User: The starting design is a nanobody against a DUF4248 domain-containing protein from Olivibacter. How does it sit?

Target: MNQHRLYIYPKDVTIITGKGIRHAQRLLRTVHVALGKRPHQPVTFPEFARYMGLDEQAVREACIGTVVKKE

Starting nanobody: QVQLVESGGGVVQAGGSLRLSCAASGSSFSIFYMAWYRQAPGNVRRLVAAIFVAIGKTNYEDSVRGRFTISRDNAENTVSLQMNSLKPEDTAIYYCNVLSLLDRDDPYEKSWGQGTQVTVSS

Predicted complex (target, then binder):
């Protein structure tokens, strides 16, 4: 799978919340509406993190894993 | 409907330690994110430390890494911030932040504590 994903999906949300897919879909819909996005504009990791008051890097690491090779 | 009770702030000499505590209570909620933020005079509120409850993942601001430890008491819905090797630049109002998941149309609630003053003197 693509390790550089920009968009956050319901499955990703289930990982950090520990709740089921239906709750994750509701949460993402709430964020989507609050951001004023058009129906075909997915929510991005930065947008989700900023809206929820979460650290973007922490969210990415929790959902995608930490693959950092930069020294 | 999540209520937060903060404690543990105060005045301490540089090099000293403090432990902040934040207890969350209320009906029909599960917490997924607990954090501490701080705000120094004339500055914006900034993240100090956070924990994602379901997976236990923690994050720290670079300036506090190795000195501060965020921890959670699973039995009490309590988050603590152990602050060691305190410096004058750690002086700020510290705020507890909790994000709760709800089984309703509005699926989450964000809550803030009143803030607790930490003052580190030379």
């Amino acid at each position: 799978m693509n390790q550089h994903r920009l968009y956050i999906y319901p499955k990703d949300v289930t990982i950090i919340t520990g709740k089921g897919i239906r709750h994750a879909q509701r949460l993402l819909r709430t964020v989507h509406v609050a951001l004023g996005k058009r129906p075909h504009q997915p929510v991005t990791f930065p947008e989700f993190a900023r809206y929820m008051g979460l650290d973007e890097q922490a969210v990415r690491e929790a959902c995608i894993g930490t693959v950092v090779k930069k020294e | 409907q999540v209520q937060l009770v903060e404690s543990g702030g105060g005045v301490v000499q540089a090099g000293g330690s403090l432990r902040l505590s934040c207890a969350a209570s209320g009906s029909s909620f599960s917490i997924f994110y607990m954090a501490w933020y701080r705000q120094a005079p004339g500055n914006v509120r900034r993240l100090v430390a956070a924990i994602f409850v379901a997976i236990g993942k923690t994050n720290y601001e670079d300036s506090v890494r190795g000195r501060f430890t965020i921890s959670r008491d699973n039995a009490e819905n309590t988050v603590s911030l152990q602050m060691n090797s305190l410096k004058p630049e750690d002086t700020a109002i510290y705020y507890c932040n909790v994000l709760s998941l709800l089984d309703r149309d509005d699926p989450y609630e964000k809550s803030w504590g009143q803030g607790t003053q930490v003052t580190v003197s030379s």

Advisor: Numbering each chain sequentially, CDR1's F32 and Y33 lie against target T17, M52 and L54. In CDR2, F52 covers target I16, L54, A58 and V59, while K57 forms a salt bridge with target E61. CDR3 reaches target K19, H23, Y51 and M52. All structures and binding effects here are computed, not measured.

User: What verdict would you give Y33L?

Advisor: Unfavourable; predicted binding goes down. Y33 rests on target L54, and with leucine no reliable placement emerges. Hydrophobicity alone apparently cannot replace the ring.

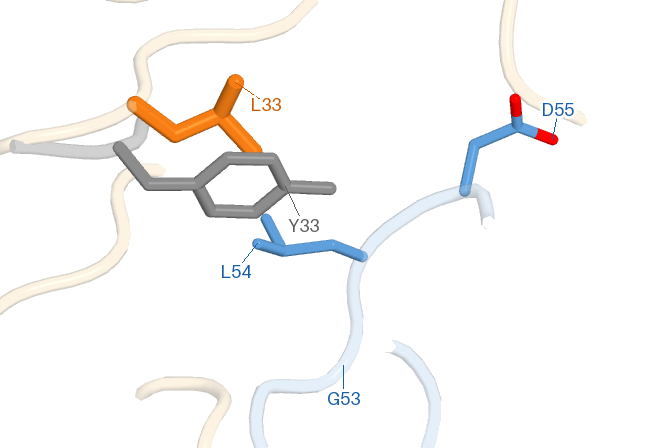
Y33L beside target G53, L54 and D55, with the old side chain gray, the new orange and the target's residues blue. These views use one predicted model apiece and draw its polar contacts as dashes; the text follows the consensus of the predictions, so the two can differ.

User: Evaluate L101R, L102R and Y108I together: better, worse or equivalent?

Advisor: A worse predicted binder, with an uncertain pose. In CDR3, L101 meets target T17, K19 and H23, L102 makes a backbone hydrogen bond to target H23, and Y108 engages target Y51 and M52. Arginines near that lysine might be repelled, but no substitution is isolated.

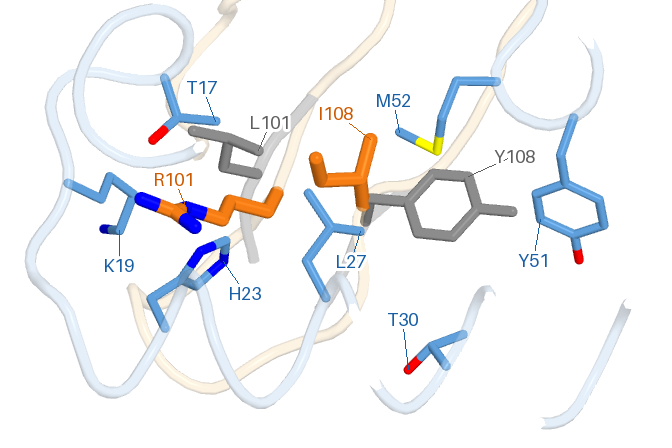
L101R and Y108I laid onto the earlier pose, near target K19, H23, Y51 and M52.

User: If the working design acquires L101I, which way would binding move?

Advisor: Probably nowhere; the prediction stays flat. Isoleucine keeps target T17 and K19 but loses H23, while the binder's K110 gains a hydrogen bond to the target's G53 backbone. Leucine stays.

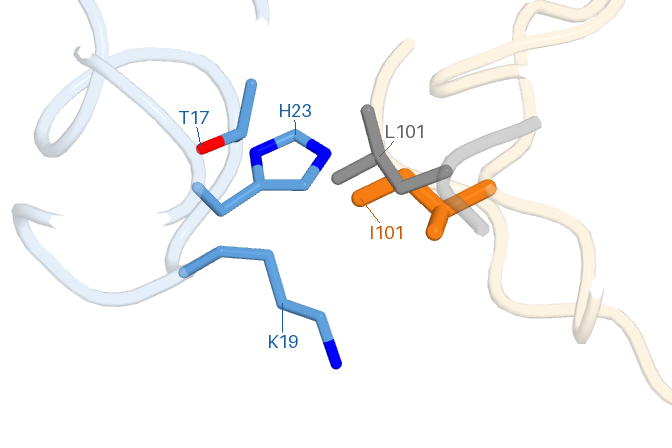
L101I with target T17, K19 and H23.

User: Does the candidate with M34A and D103K retain less affinity?

Advisor: No, it is predicted to retain about the same. CDR1 position 34 has no lasting target contact either way. D103's salt bridge to target K19 goes, as does Y108's packing against target Y51, but binder D105 picks up target H23 and R26, perhaps compensating. Neither substitution is kept.

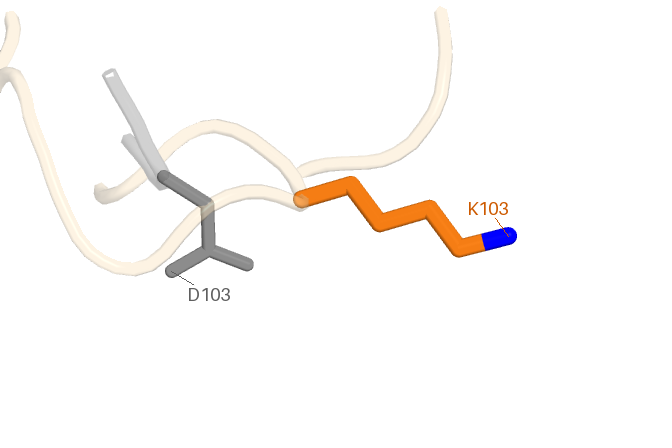
D103K with the old binder laid onto the new pose and no target residue close enough to draw.

User: Does S30R hurt binding?

Advisor: No, predicted binding is essentially unchanged. Serine and arginine both only graze target K19 from CDR1, suggesting a peripheral position. Serine stays.

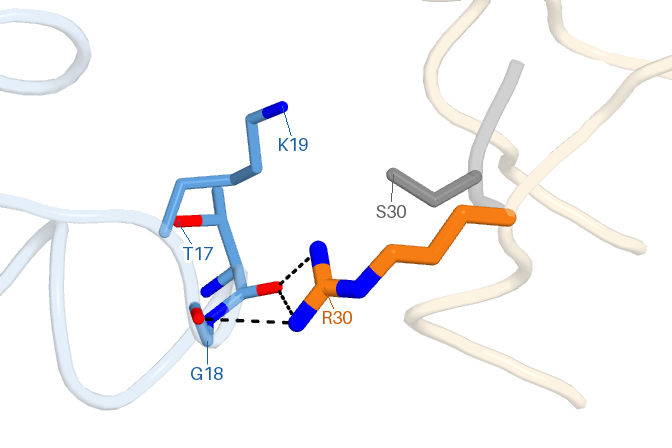
S30R near target T17, G18 and K19.

User: Briefly, how does L99Q with D103K fare?

Advisor: About equally in the prediction, so neither is adopted. CDR3 position 99 trades nonpolar contact with target L54 for a hydrogen bond to the target's G53 backbone, possibly an even exchange. D103's bridge to target K19 disappears, along with K57's packing against target E61.

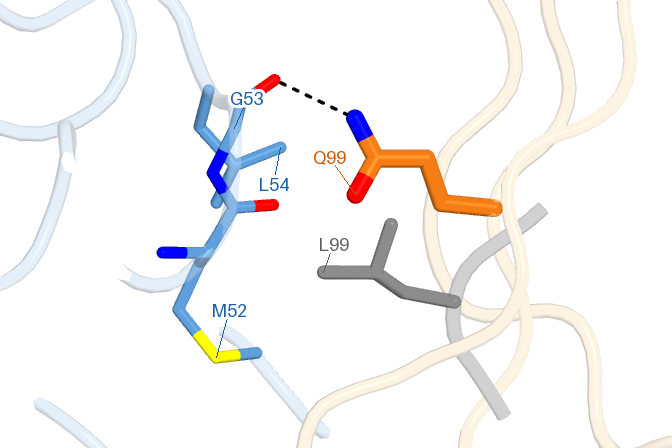
L99Q beside target M52, G53 and L54.

User: What is your verdict on F32V?

Advisor: Favourable; predicted binding goes up, and this becomes the working design. Phenylalanine presses against target T17 and M52, whereas valine just brushes I16 and T17. Binder Y108 leaves target Y51 to lie against H23 and hydrogen-bond to it, while binder L101 loses target T17 and H23. The smaller side chain may let CDR3 settle differently.

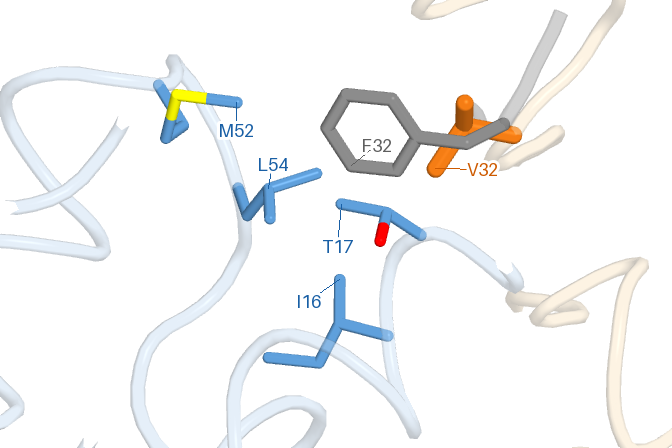
F32V among target I16, T17, M52 and L54.

User: Are Y33A, D106N and K110N together better, worse or equivalent?

Advisor: A better predicted binder, and all three carry forward. Position 33 nearly loses touch with target L54, and 106 gives up a salt bridge to target R26. At CDR3 position 110, lysine leans on target G53, while asparagine also hydrogen-bonds to the target's M52 and G53 backbone. Those bonds could outweigh the losses, though this candidate cannot apportion credit.

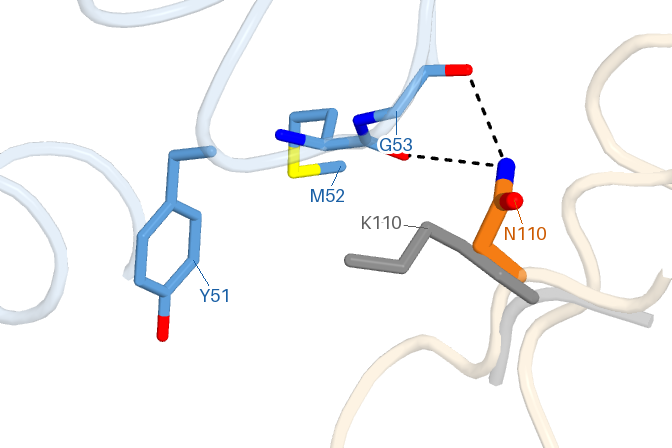
K110N beside target Y51, M52 and G53.

User: Suppose the working design takes V32F. Where does binding go?

Advisor: Sharply downward, the prediction says. Valine sits against target I16, and restoring the ring leaves no dependable pose. This agrees with F32V: space here seems limited.

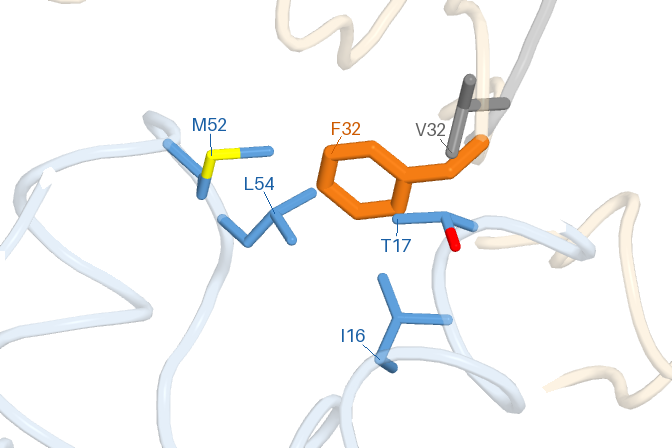
V32F laid onto the earlier pose, near target I16, T17, M52 and L54.

User: Does the N110K candidate retain less affinity?

Advisor: Yes, far less is predicted, and its placement is uncertain. This reversal isolates N110 as important in the working design. Its short amide probably suits the target's M52 and G53 backbone better than a long, flexible lysine does.

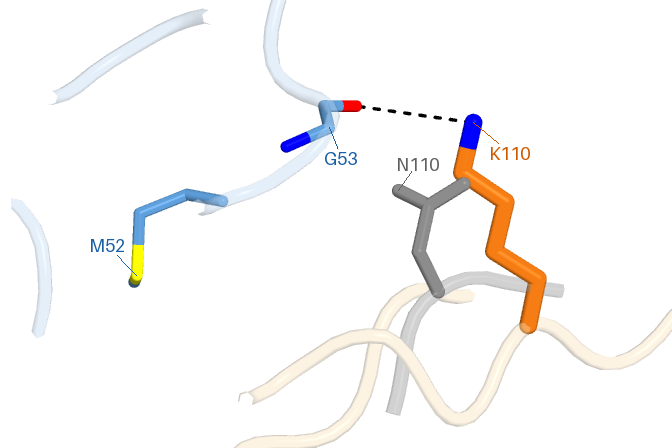
N110K with target M52 and G53.

User: Do F52I, N59F and D105F together hurt binding?

Advisor: Yes, they are predicted to hurt. F52 spans target I16, L54, A58, V59 and A62; isoleucine reaches only I16. In CDR2, F59 lies along target A58, E61 and A62 but lacks asparagine's hydrogen bond to E61. Binder 105 loses its salt bridge to target R26. Any of these losses could contribute.

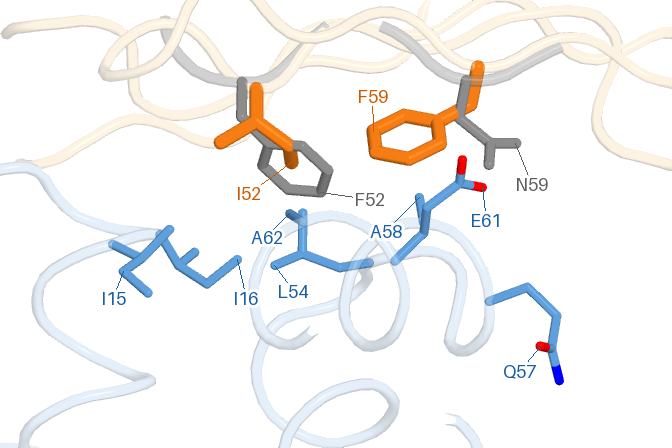
F52I and N59F near target I16, L54, A58, E61 and A62.

User: How does the candidate with L101F, N106D and Y108I fare?

Advisor: Worse, as modelled. F101 adds target T17 and H23 to leucine's K19 contact, and position 106 stays off the target. I108 touches target Y51 and M52 but gives up tyrosine's contacts with T17, H23 and L27, including the H23 hydrogen bond. That loss is a plausible cause, though not isolated.

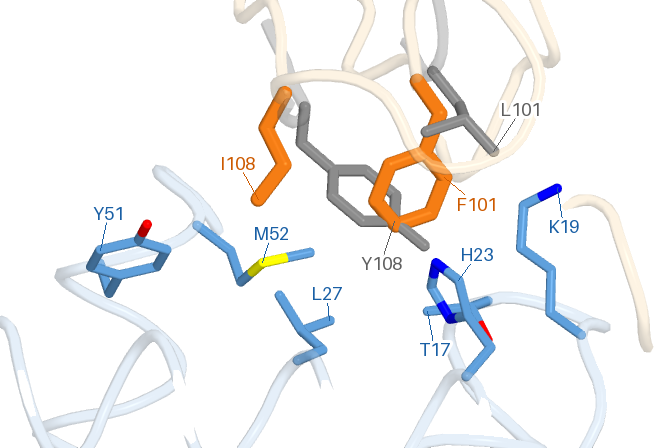
L101F and Y108I among target T17, K19, H23, L27, Y51 and M52.

User: What verdict do V32F, K57R and D105N get together?

Advisor: Strongly unfavourable; predicted binding drops and the pose is unresolved. Beforehand, V32 touches target I16, K57 touches target A62, and D105 pairs with target R26. V32F alone already does comparable damage, so this says little about the other two.

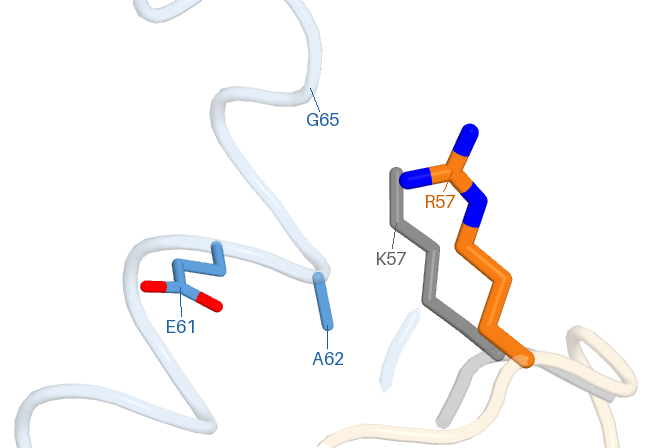
K57R laid onto the earlier pose, near target E61, A62 and G65.

User: Evaluate A33Y with D103K.

Advisor: A better predicted binder, so both enter the working design. Where alanine hardly reaches target L54, tyrosine rests against it and hydrogen-bonds to the target's D55 backbone. Position 103 makes no stable contact before or after. Tyrosine is the likelier contributor, although the two are not separated.

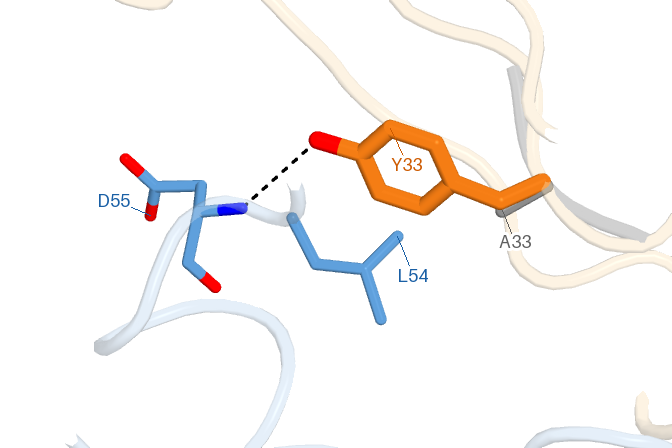
A33Y beside target L54 and D55.

User: Which direction would Y33W with K57R take binding?

Advisor: Steeply downward, most likely. The modelled pose shifts: W33 loses tyrosine's hold on target L54 and D55, R57 loses lysine's contacts with target E61 and A62, and binder F52 slips off target L54. Either larger side chain might be responsible.

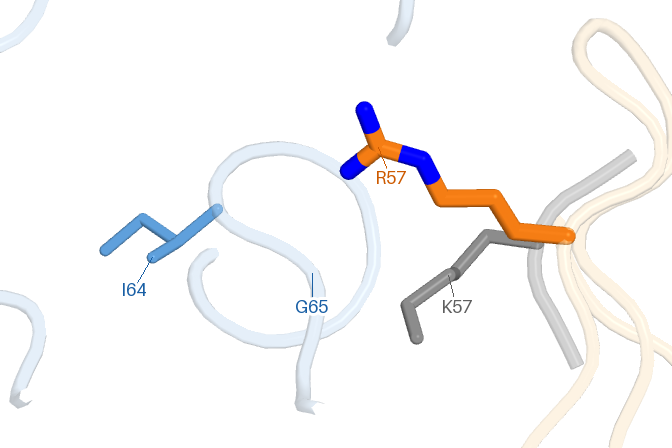
K57R with the old binder laid onto the new pose, near target I64 and G65.

User: Does V32F with N110K leave less affinity?

Advisor: Yes, much less is predicted, with no trustworthy pose. The pair removes valine's fit against target I16 and asparagine's bonds to the target's M52 and G53 backbone. Each reversal is damaging alone, and having Y33 back does not rescue them together.

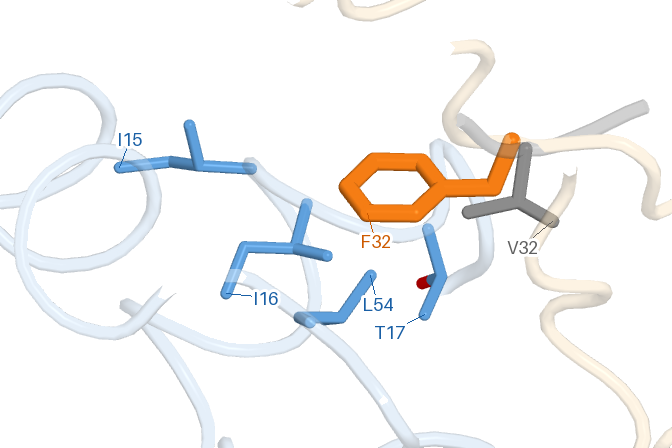
V32F laid onto the earlier pose, near target I15, I16, T17 and L54.

User: Does Y33V with L99P hurt?

Advisor: Yes, badly in the prediction, and the binder finds no clear placement. Y33 engages target L54 and D55, and L99 lies against target M52 and L54. Valine lacks the ring and hydroxyl, while proline may distort CDR3; their effects cannot be separated.

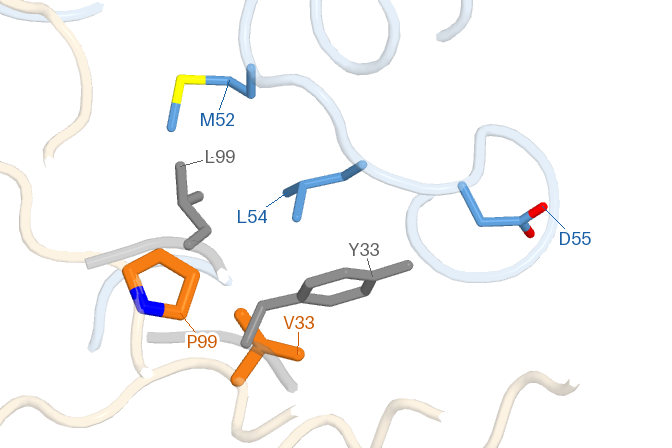
Y33V and L99P beside target M52, L54 and D55.

User: How does F52K with N59K fare?

Advisor: Far worse by prediction, without a convincing pose. F52 covers the target's nonpolar patch around I16, L54 and V59, where burying a charge would probably be costly. N59's contact with target A58 and hydrogen bond to E61 are also at stake, so blame may be shared.

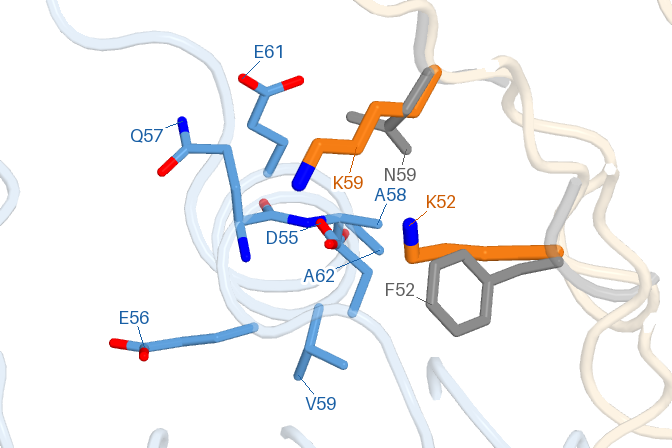
F52K and N59K laid onto the earlier pose, near target A58, V59, E61 and A62.

User: Which design is best overall, and what does this target want?

Advisor: The best carries F32V, D103K, D106N and K110N relative to the start. It is predicted to bind far better, with a confidently modelled interface.

Final nanobody: QVQLVESGGGVVQAGGSLRLSCAASGSSFSIVYMAWYRQAPGNVRRLVAAIFVAIGKTNYEDSVRGRFTISRDNAENTVSLQMNSLKPEDTAIYYCNVLSLLKRDNPYENSWGQGTQVTVSS

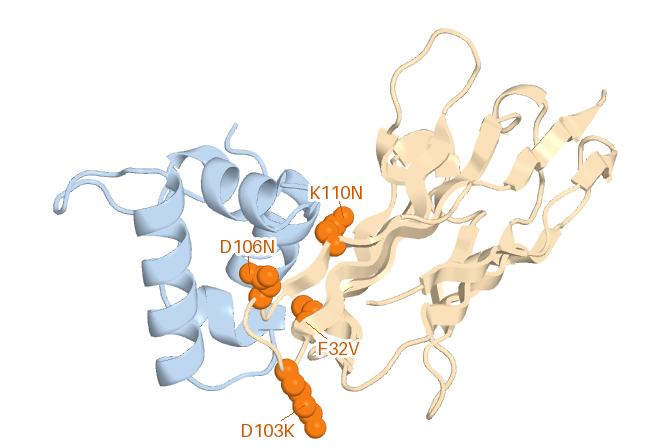
The whole final complex, target pale blue and binder pale orange, with side chains that differ from the start as orange spheres.

The predictions most clearly favor a small valine at binder 32, beside target I16, and asparagine at 110, bonding to the target's M52 and G53 backbone. They also favor tyrosine at 33, against target L54 and D55, although alanine is tolerated in one combination.

Evidence from combined substitutions supports keeping aromatic F52 over the target's nonpolar patch, Y108 against target H23, L27 and M52, and polar N59 bonding to target E61. Binder 30, 99, 101 and 103 accept some variation, and the salt bridge to target K19 appears dispensable.

The predictions argue against phenylalanine at 32, lysine at 110 and leucine at 33. Less certainly, they disfavor tryptophan or valine at 33, proline at 99, and a smaller or charged side chain at 52.